Q: The target is the ribosomal processing cysteine protease Prp from Lactobacillales: MIRAQIQRDQAGNIVFFGLTGHADAGPYGSDIVCAAVSAVAIGAVNGIEQIAKVKPLVTMDAEAGGHLECRLPADLTVDQAKTAQVILANLALSLESIVADYADYVTLKYKVEA

The starting binder is a nanobody, numbered sequentially along its chain: EVQLVESGGGVVQPGGSLRLSCVASRISYIHLFMAWYRQTPGNQRDWLATISIFKFEEYADSVKGRFTVSRDNAKNTVYLQMNSLRPEDTALYYCRDFILDYWGQGTLVTVSS

Predicted structure:
Amino acid sequence: MIRAQIQRDQAGNIVFFGLTGHADAGPYGSDIVCAAVSAVAIGAVNGIEQIAKVKPLVTMDAEAGGHLECRLPADLTVDQAKTAQVILANLALSLESIVADYADYVTLKYKVEA
Amino acid sequence: EVQLVESGGGVVQPGGSLRLSCVASRISYIHLFMAWYRQTPGNQRDWLATISIFKFEEYADSVKGRFTVSRDNAKNTVYLQMNSLRPEDTALYYCRDFILDYWGQGTLVTVSS
Repeated sequence: MIRAQIQRDQAGNIVFFGLTGHADAGPYGSDIVCAAVSAVAIGAVNGIEQIAKVKPLVTMDAEAGGHLECRLPADLTVDQAKTAQVILANLALSLESIVADYADYVTLKYKVEA
Repeated sequence: EVQLVESGGGVVQPGGSLRLSCVASRISYIHLFMAWYRQTPGNQRDWLATISIFKFEEYADSVKGRFTVSRDNAKNTVYLQMNSLRPEDTALYYCRDFILDYWGQGTLVTVSS
């Protein structure tokens, strides 16, 4: 089971996303759910860095369970914040689409930070 | 050009309910994320709720359990059902396309005895 989490601040902006776990799929190499989730998540990290020009706070642990966390830093310019929100909204939409088709393998939870 | 038009605001007593609507003018344009905000004089706009094209719903803590966001994709309309209204809910209410960063003109909600 892959567990995805997206967090918004009190202004409604996406400030964090995280992924944990594995898709307990069939044979190795046929696990398209893990590939899809990894592609969209890594694409979002790269987009924040290369397109929004923001260095995100990233934690990654590829051992045993897979683990990726990405948090936006404080004090973004208006343009950086807008671009980052578009990238993160696209990630959220992509994860929702994957969950809609593969709910037995992926969950997505939204939370609001204090 | 895309226009968002809010409606359904008005005056209601504490404990009452109102349903706000937000109609998008361009039916062929797909609004992937729509959000509701509110603003009191002298303050920034406060986020209330967000709904995706797939109807995933999110709420600010201040309104969770009292407000419900919904959408009718065929009518290009987003709704905010507001229950158990309190005087502190008095504000100008806006809908927003989160991706385009486009806002409506707002609809006024007044909660008073």

A: All structures and effects described here come from comparing computed models, not from measurements.

Q: The first round is I53N, in the binder's CDR2, where I53 only grazes the target's L93. Would it likely compromise the binder's hold?

A: Yes, it is predicted to, so the starting design remains the current lead. The variant cannot be placed reliably on the target. Polar asparagine may suit a spot beside leucine poorly, though such a faint contact explains little.

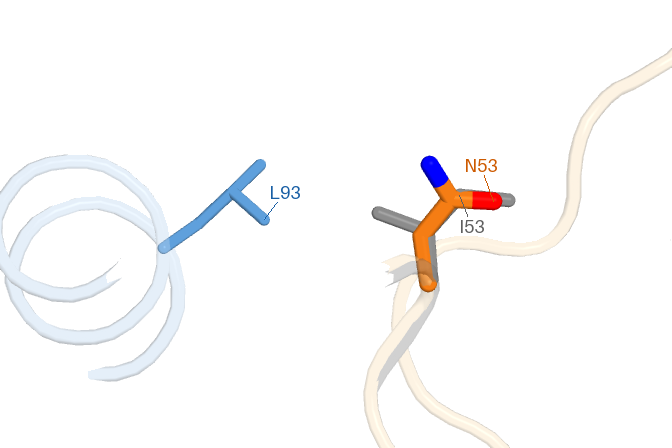
I53N near the target's L93, overlaid on the earlier pose, with the old side chain gray, the new one orange and target residues blue. Only one of the repeated predictions is pictured each time, with dashes for its possible hydrogen bonds; the description keeps to bonds found in a majority of the models.

Q: In CDR1, F33 rests against the target's helical residues A89 and L93. What is the expected outcome of F33L?

A: Binding likely improves, and this becomes the current lead. L33 only brushes the target's R8 and A89. Elsewhere, the binder's F54 gains contact with the target's E96, while framework residue Y37 loses its hydrogen bond to the target's A11 backbone. These contacts do not readily explain the gain.

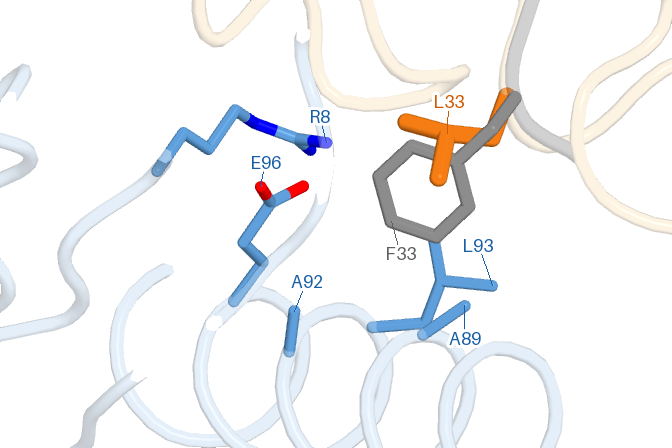
F33L with the target's R8, A89, A92, L93 and E96.

Q: F56, in CDR2, lies against the target's E96 and Y110. What is your best estimate for F56G?

A: It greatly weakens binding, by this estimate, and is dropped. No dependable binding arrangement emerges. Glycine removes a ring that spans a target helix and strand, probably leaving a gap and loosening the loop.

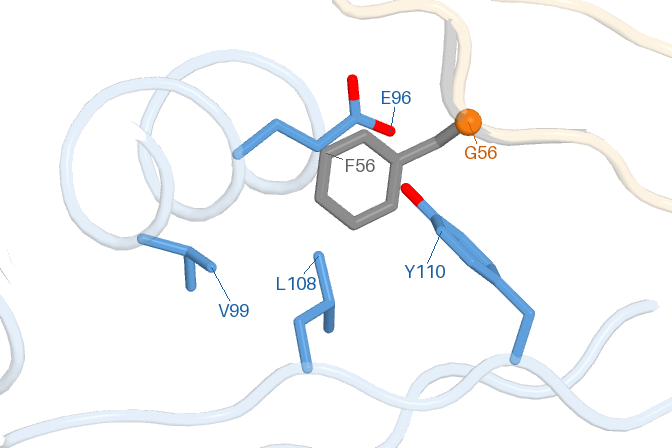
F56G overlaid on the earlier pose, with the target's E96, V99, L108 and Y110.

Q: The binder's S52, also in CDR2, hydrogen-bonds to the target's E96. Is S52I harmful or helpful?

A: Very harmful, the prediction suggests, so serine stays. The variant's position on the target is uncertain. Isoleucine has no hydroxyl to offer the carboxylate, and its branched bulk may crowd the site.

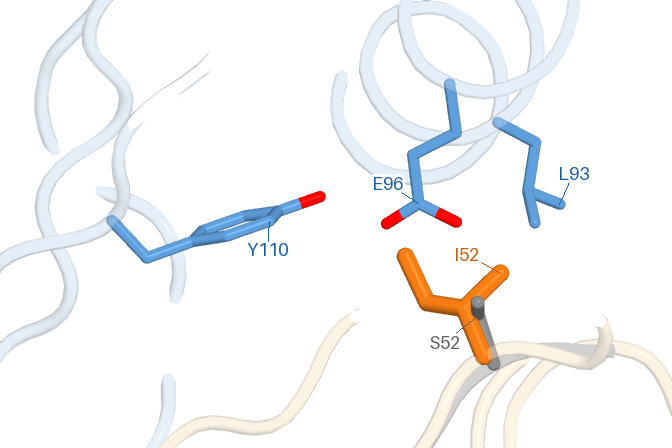
S52I overlaid on the earlier pose, with the target's L93, E96 and Y110.

Q: This round pairs F54R and E58D in CDR2. F54 contacts the target's E96 and S97, while E58 touches R8 and Y110 and forms a salt bridge with R8. What is the binding consequence?

A: Predicted binding is enhanced, and both substitutions join L33 in the current lead. R54 keeps the old contacts and adds a hydrogen bond to S97. D58 retains the salt bridge and the Y110 contact with a shorter side chain. Arginine plausibly suits this polar, acidic stretch of helix, but the credit cannot be divided between the two changes.

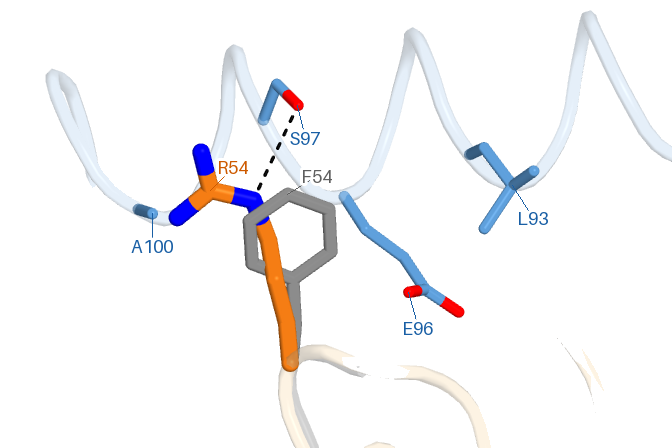
F54R with the target's L93, E96, S97 and A100.

Q: Would F56Y, adding a hydroxyl to the ring that meets the target's E96 and Y110, likely compromise the hold?

A: Yes, a weaker hold is expected, and F56 is kept. Y56 contacts the target's K109 instead of its old partners, and the binder's R54 loses its hydrogen bond to S97. The hydroxyl may not fit where the ring sat, forcing a shift.

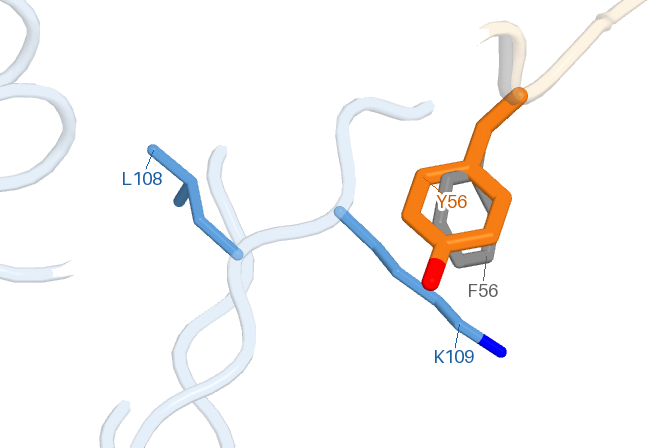
F56Y with the target's L108 and K109, the old binder overlaid on the new pose.

Q: What is expected from F56G together with D58E? F56 sits against the target's E96 and Y110, and D58 touches Y110 and pairs with R8.

A: Binding is likely much impaired relative to the current lead, and neither is adopted. The modelled complex is too uncertain to read. F56G alone was very damaging in an earlier lead, so it could account for this, leaving the effect of D58E unknown.

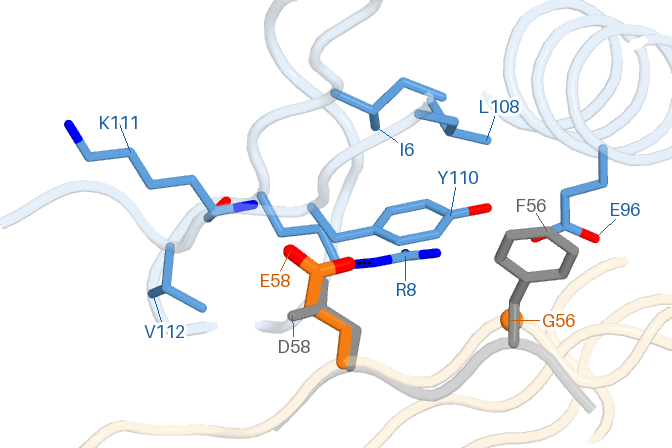
D58E and F56G with target residues including R8, E96, L108 and Y110.

Q: L33 in CDR1 makes only light contact with the target's R8 and A89. Does L33A strengthen, weaken or preserve binding?

A: It weakens binding sharply, by this estimate, so leucine stays. There is no trustworthy placement to inspect. Despite its light contacts, position 33 seems to need hydrophobic bulk, perhaps to fill space or support neighbouring binder residues.

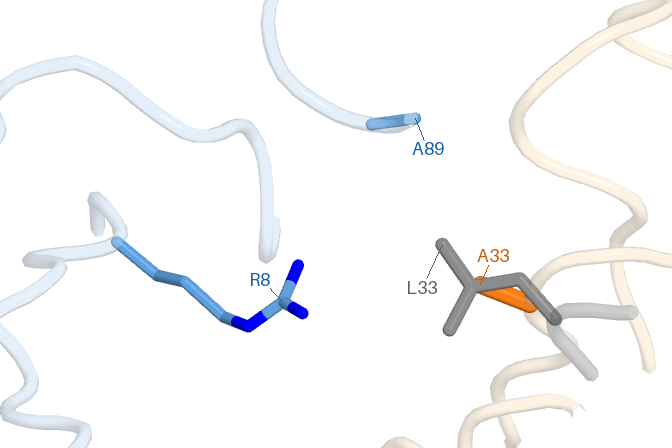
L33A with the target's R8 and A89.

Q: R54 lies along the target's E96 and S97, hydrogen-bonding to the latter. Is R54N harmful or helpful?

A: Neither, apparently: predicted binding is about the same, and the current lead keeps arginine. N54 touches E96 and hydrogen-bonds to it instead. The binder's Y37 also regains its bond to the A11 backbone, and its F98 picks up the target's G12. A positive charge therefore seems dispensable when another polar group can engage the helix.

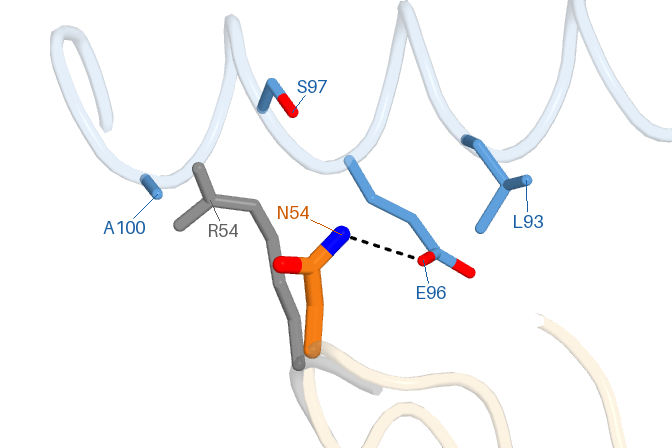
R54N with the target's L93, E96, S97 and A100.

Q: F56K replaces the ring beside the target's E96 and Y110 with a charged chain. What follows for binding?

A: Predicted binding is greatly reduced, and lysine is discarded. The variant finds no convincing position. Although lysine could in principle pair with E96, a flexible chain probably cannot replace the broad, flat face of phenylalanine.

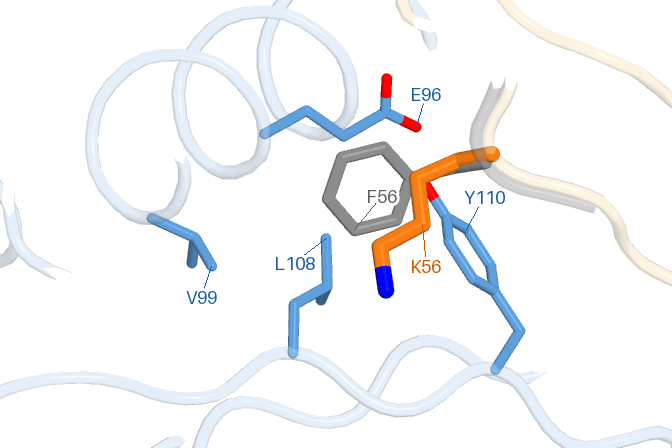
F56K with the target's E96, V99, L108 and Y110.

Q: In CDR3, F98 contacts the target's Q85 and A89, and I99 contacts A89. Would F98L with I99V likely compromise the hold?

A: Yes, severely in the prediction, so the current lead stands. The binder's placement becomes unreliable. Both side chains shrink, which may leave this part of the helix poorly covered, but this round cannot apportion the loss.

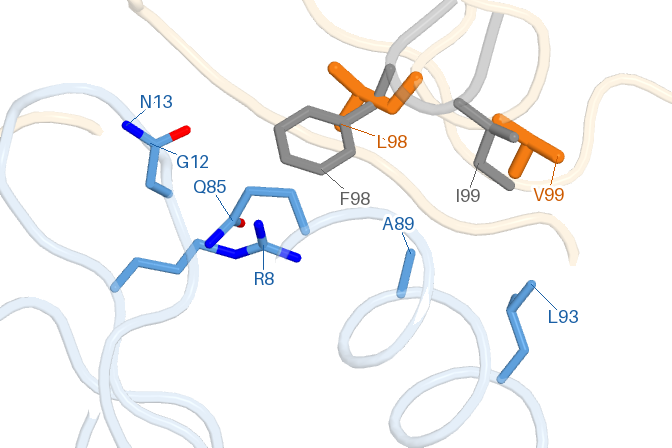
F98L and I99V with target residues including G12, N13, Q85 and A89.

Q: D58 forms a salt bridge with the target's R8 and touches Y110. How is D58Y expected to compare with the current lead?

A: Binding is likely far worse, and aspartate is retained. No credible complex is predicted. Tyrosine removes the charge that complements R8 and puts a large ring against the target's strands, and either could be responsible.

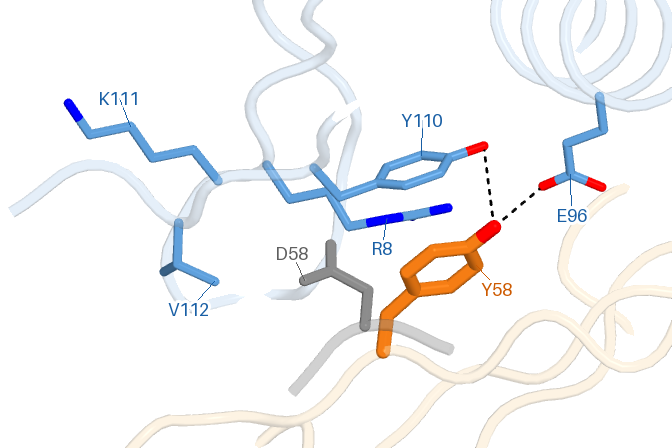
D58Y with the target's R8, E96, Y110, K111 and V112.

Q: What is your estimate for F98L alone, replacing the CDR3 ring that meets the target's Q85 and A89?

A: It weakens binding greatly, by this estimate, and is rejected. Again the binding arrangement is unresolved. This substitution is enough for a large loss without I99V, suggesting that hydrophobicity alone is insufficient and the ring's shape matters.

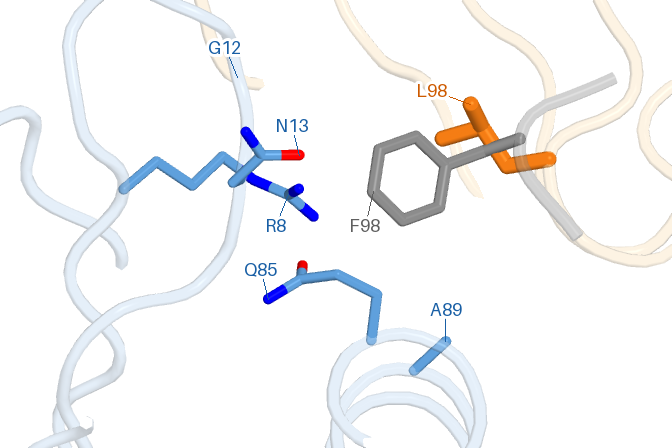
F98L with the target's R8, G12, N13, Q85 and A89.

Q: Is F56V, a compact hydrophobic residue in place of the ring against the target's E96 and Y110, harmful or helpful?

A: Very harmful, apparently, and F56 stays. The prediction gives no secure placement. Valine is probably too short to span helix and strand. Taken with glycine, lysine and tyrosine, it points to a site closely matched to phenylalanine.

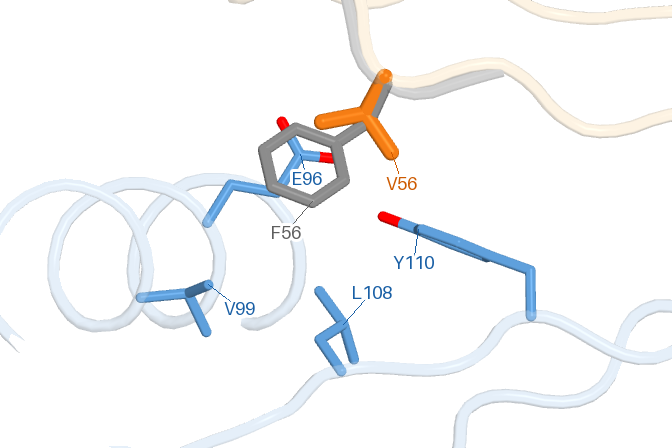
F56V overlaid on the earlier pose, with the target's E96, V99, L108 and Y110.

Q: T50 in CDR2 leans on the target's R8. What is the binding consequence of T50S?

A: Expected binding is much reduced, so threonine remains. The variant's contacts cannot be assigned with confidence. Serine keeps the hydroxyl but lacks the methyl group, which may brace R8 or steady the binder's own structure.

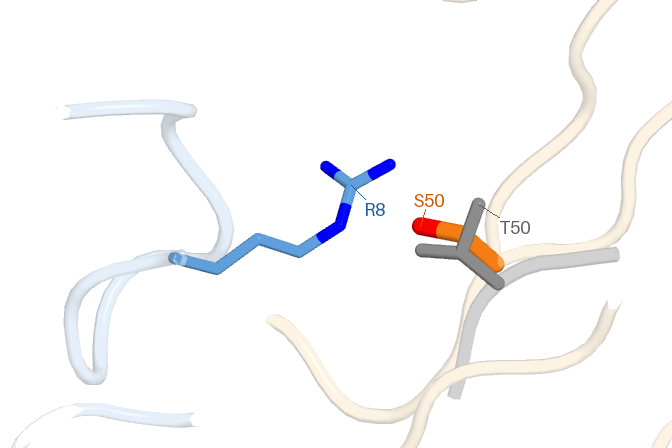
T50S with the target's R8.

Q: Would R54S likely compromise the hold, given that R54 contacts the target's E96 and hydrogen-bonds to S97?

A: Yes, a weaker hold is predicted, and arginine is kept. S54 merely skims E96. Serine seems too short to make the hydrogen bonds to this helix that arginine and asparagine manage.

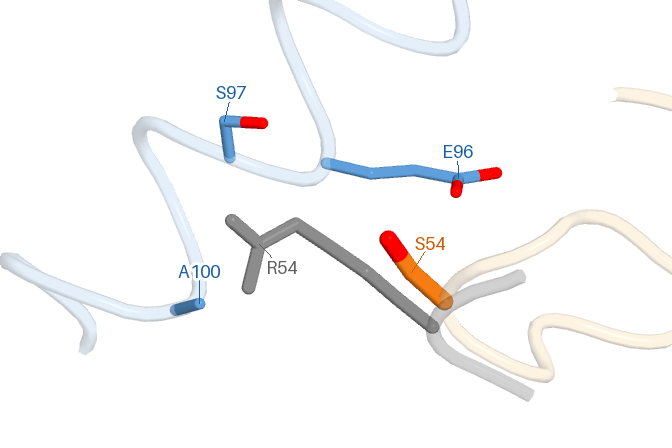
R54S with the target's E96, S97 and A100.

Q: This round combines D58E, at the CDR2 residue touching the target's R8 and Y110, with F98W, at the CDR3 ring against Q85 and A89. What outcome is expected?

A: Binding is likely heavily impaired, and the current lead is unchanged. No reliable complex emerges. Tryptophan may be too large, and glutamate did form the R8 salt bridge in the starting design. Still, neither substitution is isolated here, so the cause remains open.

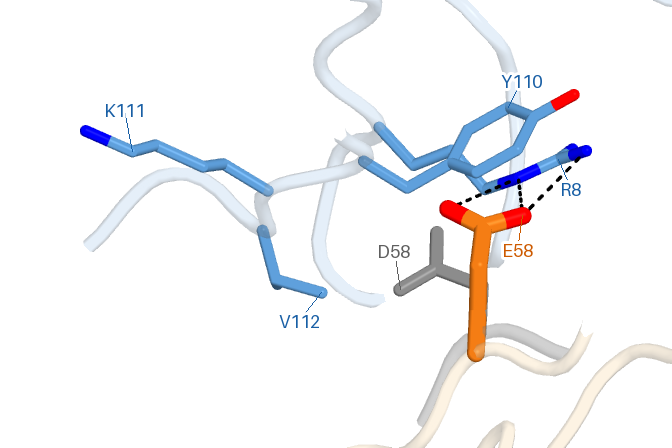
D58E with the target's R8, Y110, K111 and V112.

Q: L33F restores the original CDR1 residue where leucine just brushes the target's R8 and A89. Does it strengthen, weaken or preserve binding?

A: It strengthens binding greatly, by this estimate, and becomes the current lead. F33 settles against A89 and L93, the binder's Y37 hydrogen-bonds to the A11 backbone again, and its W47 gains contact with the target's Q10. The ring plausibly fills this hydrophobic patch well. Yet leucine was favored before F54R and E58D arrived, so the preference appears to depend on the surrounding residues.

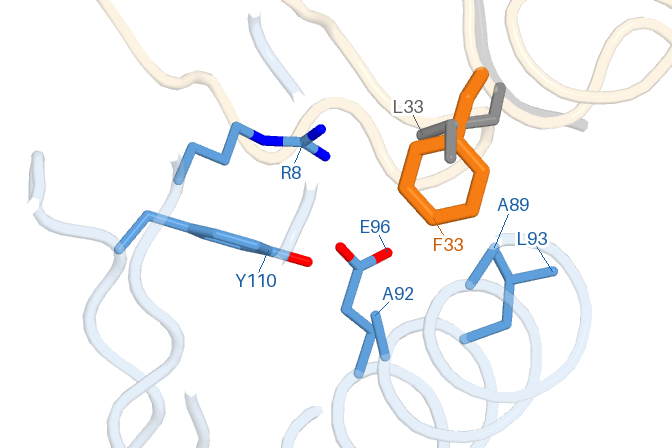
L33F with the target's R8, A89, A92, L93, E96 and Y110.

Q: Which design is best overall?

A: The last lead, which differs from the start only by F54R and E58D. It is predicted to bind far better than the starting design, with a confidently modelled interface.

Its sequence is: EVQLVESGGGVVQPGGSLRLSCVASRISYIHLFMAWYRQTPGNQRDWLATISIRKFEDYADSVKGRFTVSRDNAKNTVYLQMNSLRPEDTALYYCRDFILDYWGQGTLVTVSS

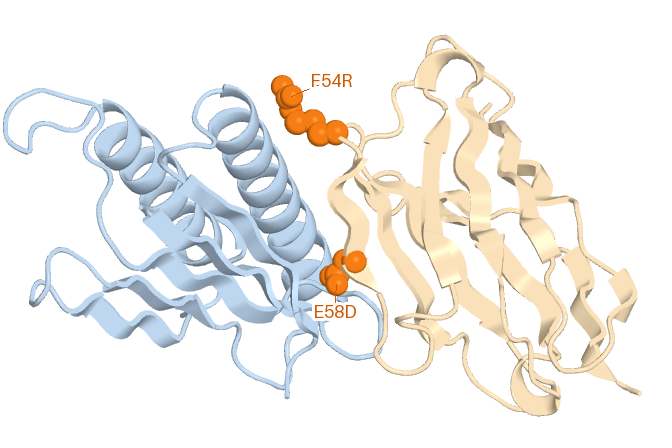
The final complex, with the target pale blue, the binder pale orange and the side chains that differ from the start as orange spheres.

Q: What does this target want from a binder?

A: The predictions favor hydrophobic cover along the target's helix, with the binder's L32 and F33 at L93, and F33 and I99 at A89. They also favor phenylalanine at binder position 98, which finally meets the target's N13 and Q85, and at 56, against E96, L108 and Y110.

Polar partners are favored around those rings: a small hydroxyl at binder position 52 for the target's E96, arginine or asparagine at 54 to hydrogen-bond with the helix, and an acid at 58 for R8, with aspartate in the best design. The binder's T50 also supports R8, while its framework residues W47 and Y37 engage the target's loop around A11.

The predictions argue against replacing F56, even with tyrosine, shrinking position 33 to alanine or 98 to leucine, putting bulky uncharged residues at 52 or 58, and using serine at 50 or 54 or asparagine at 53. Position 33 also suggests revisiting an early gain once other interface residues have changed.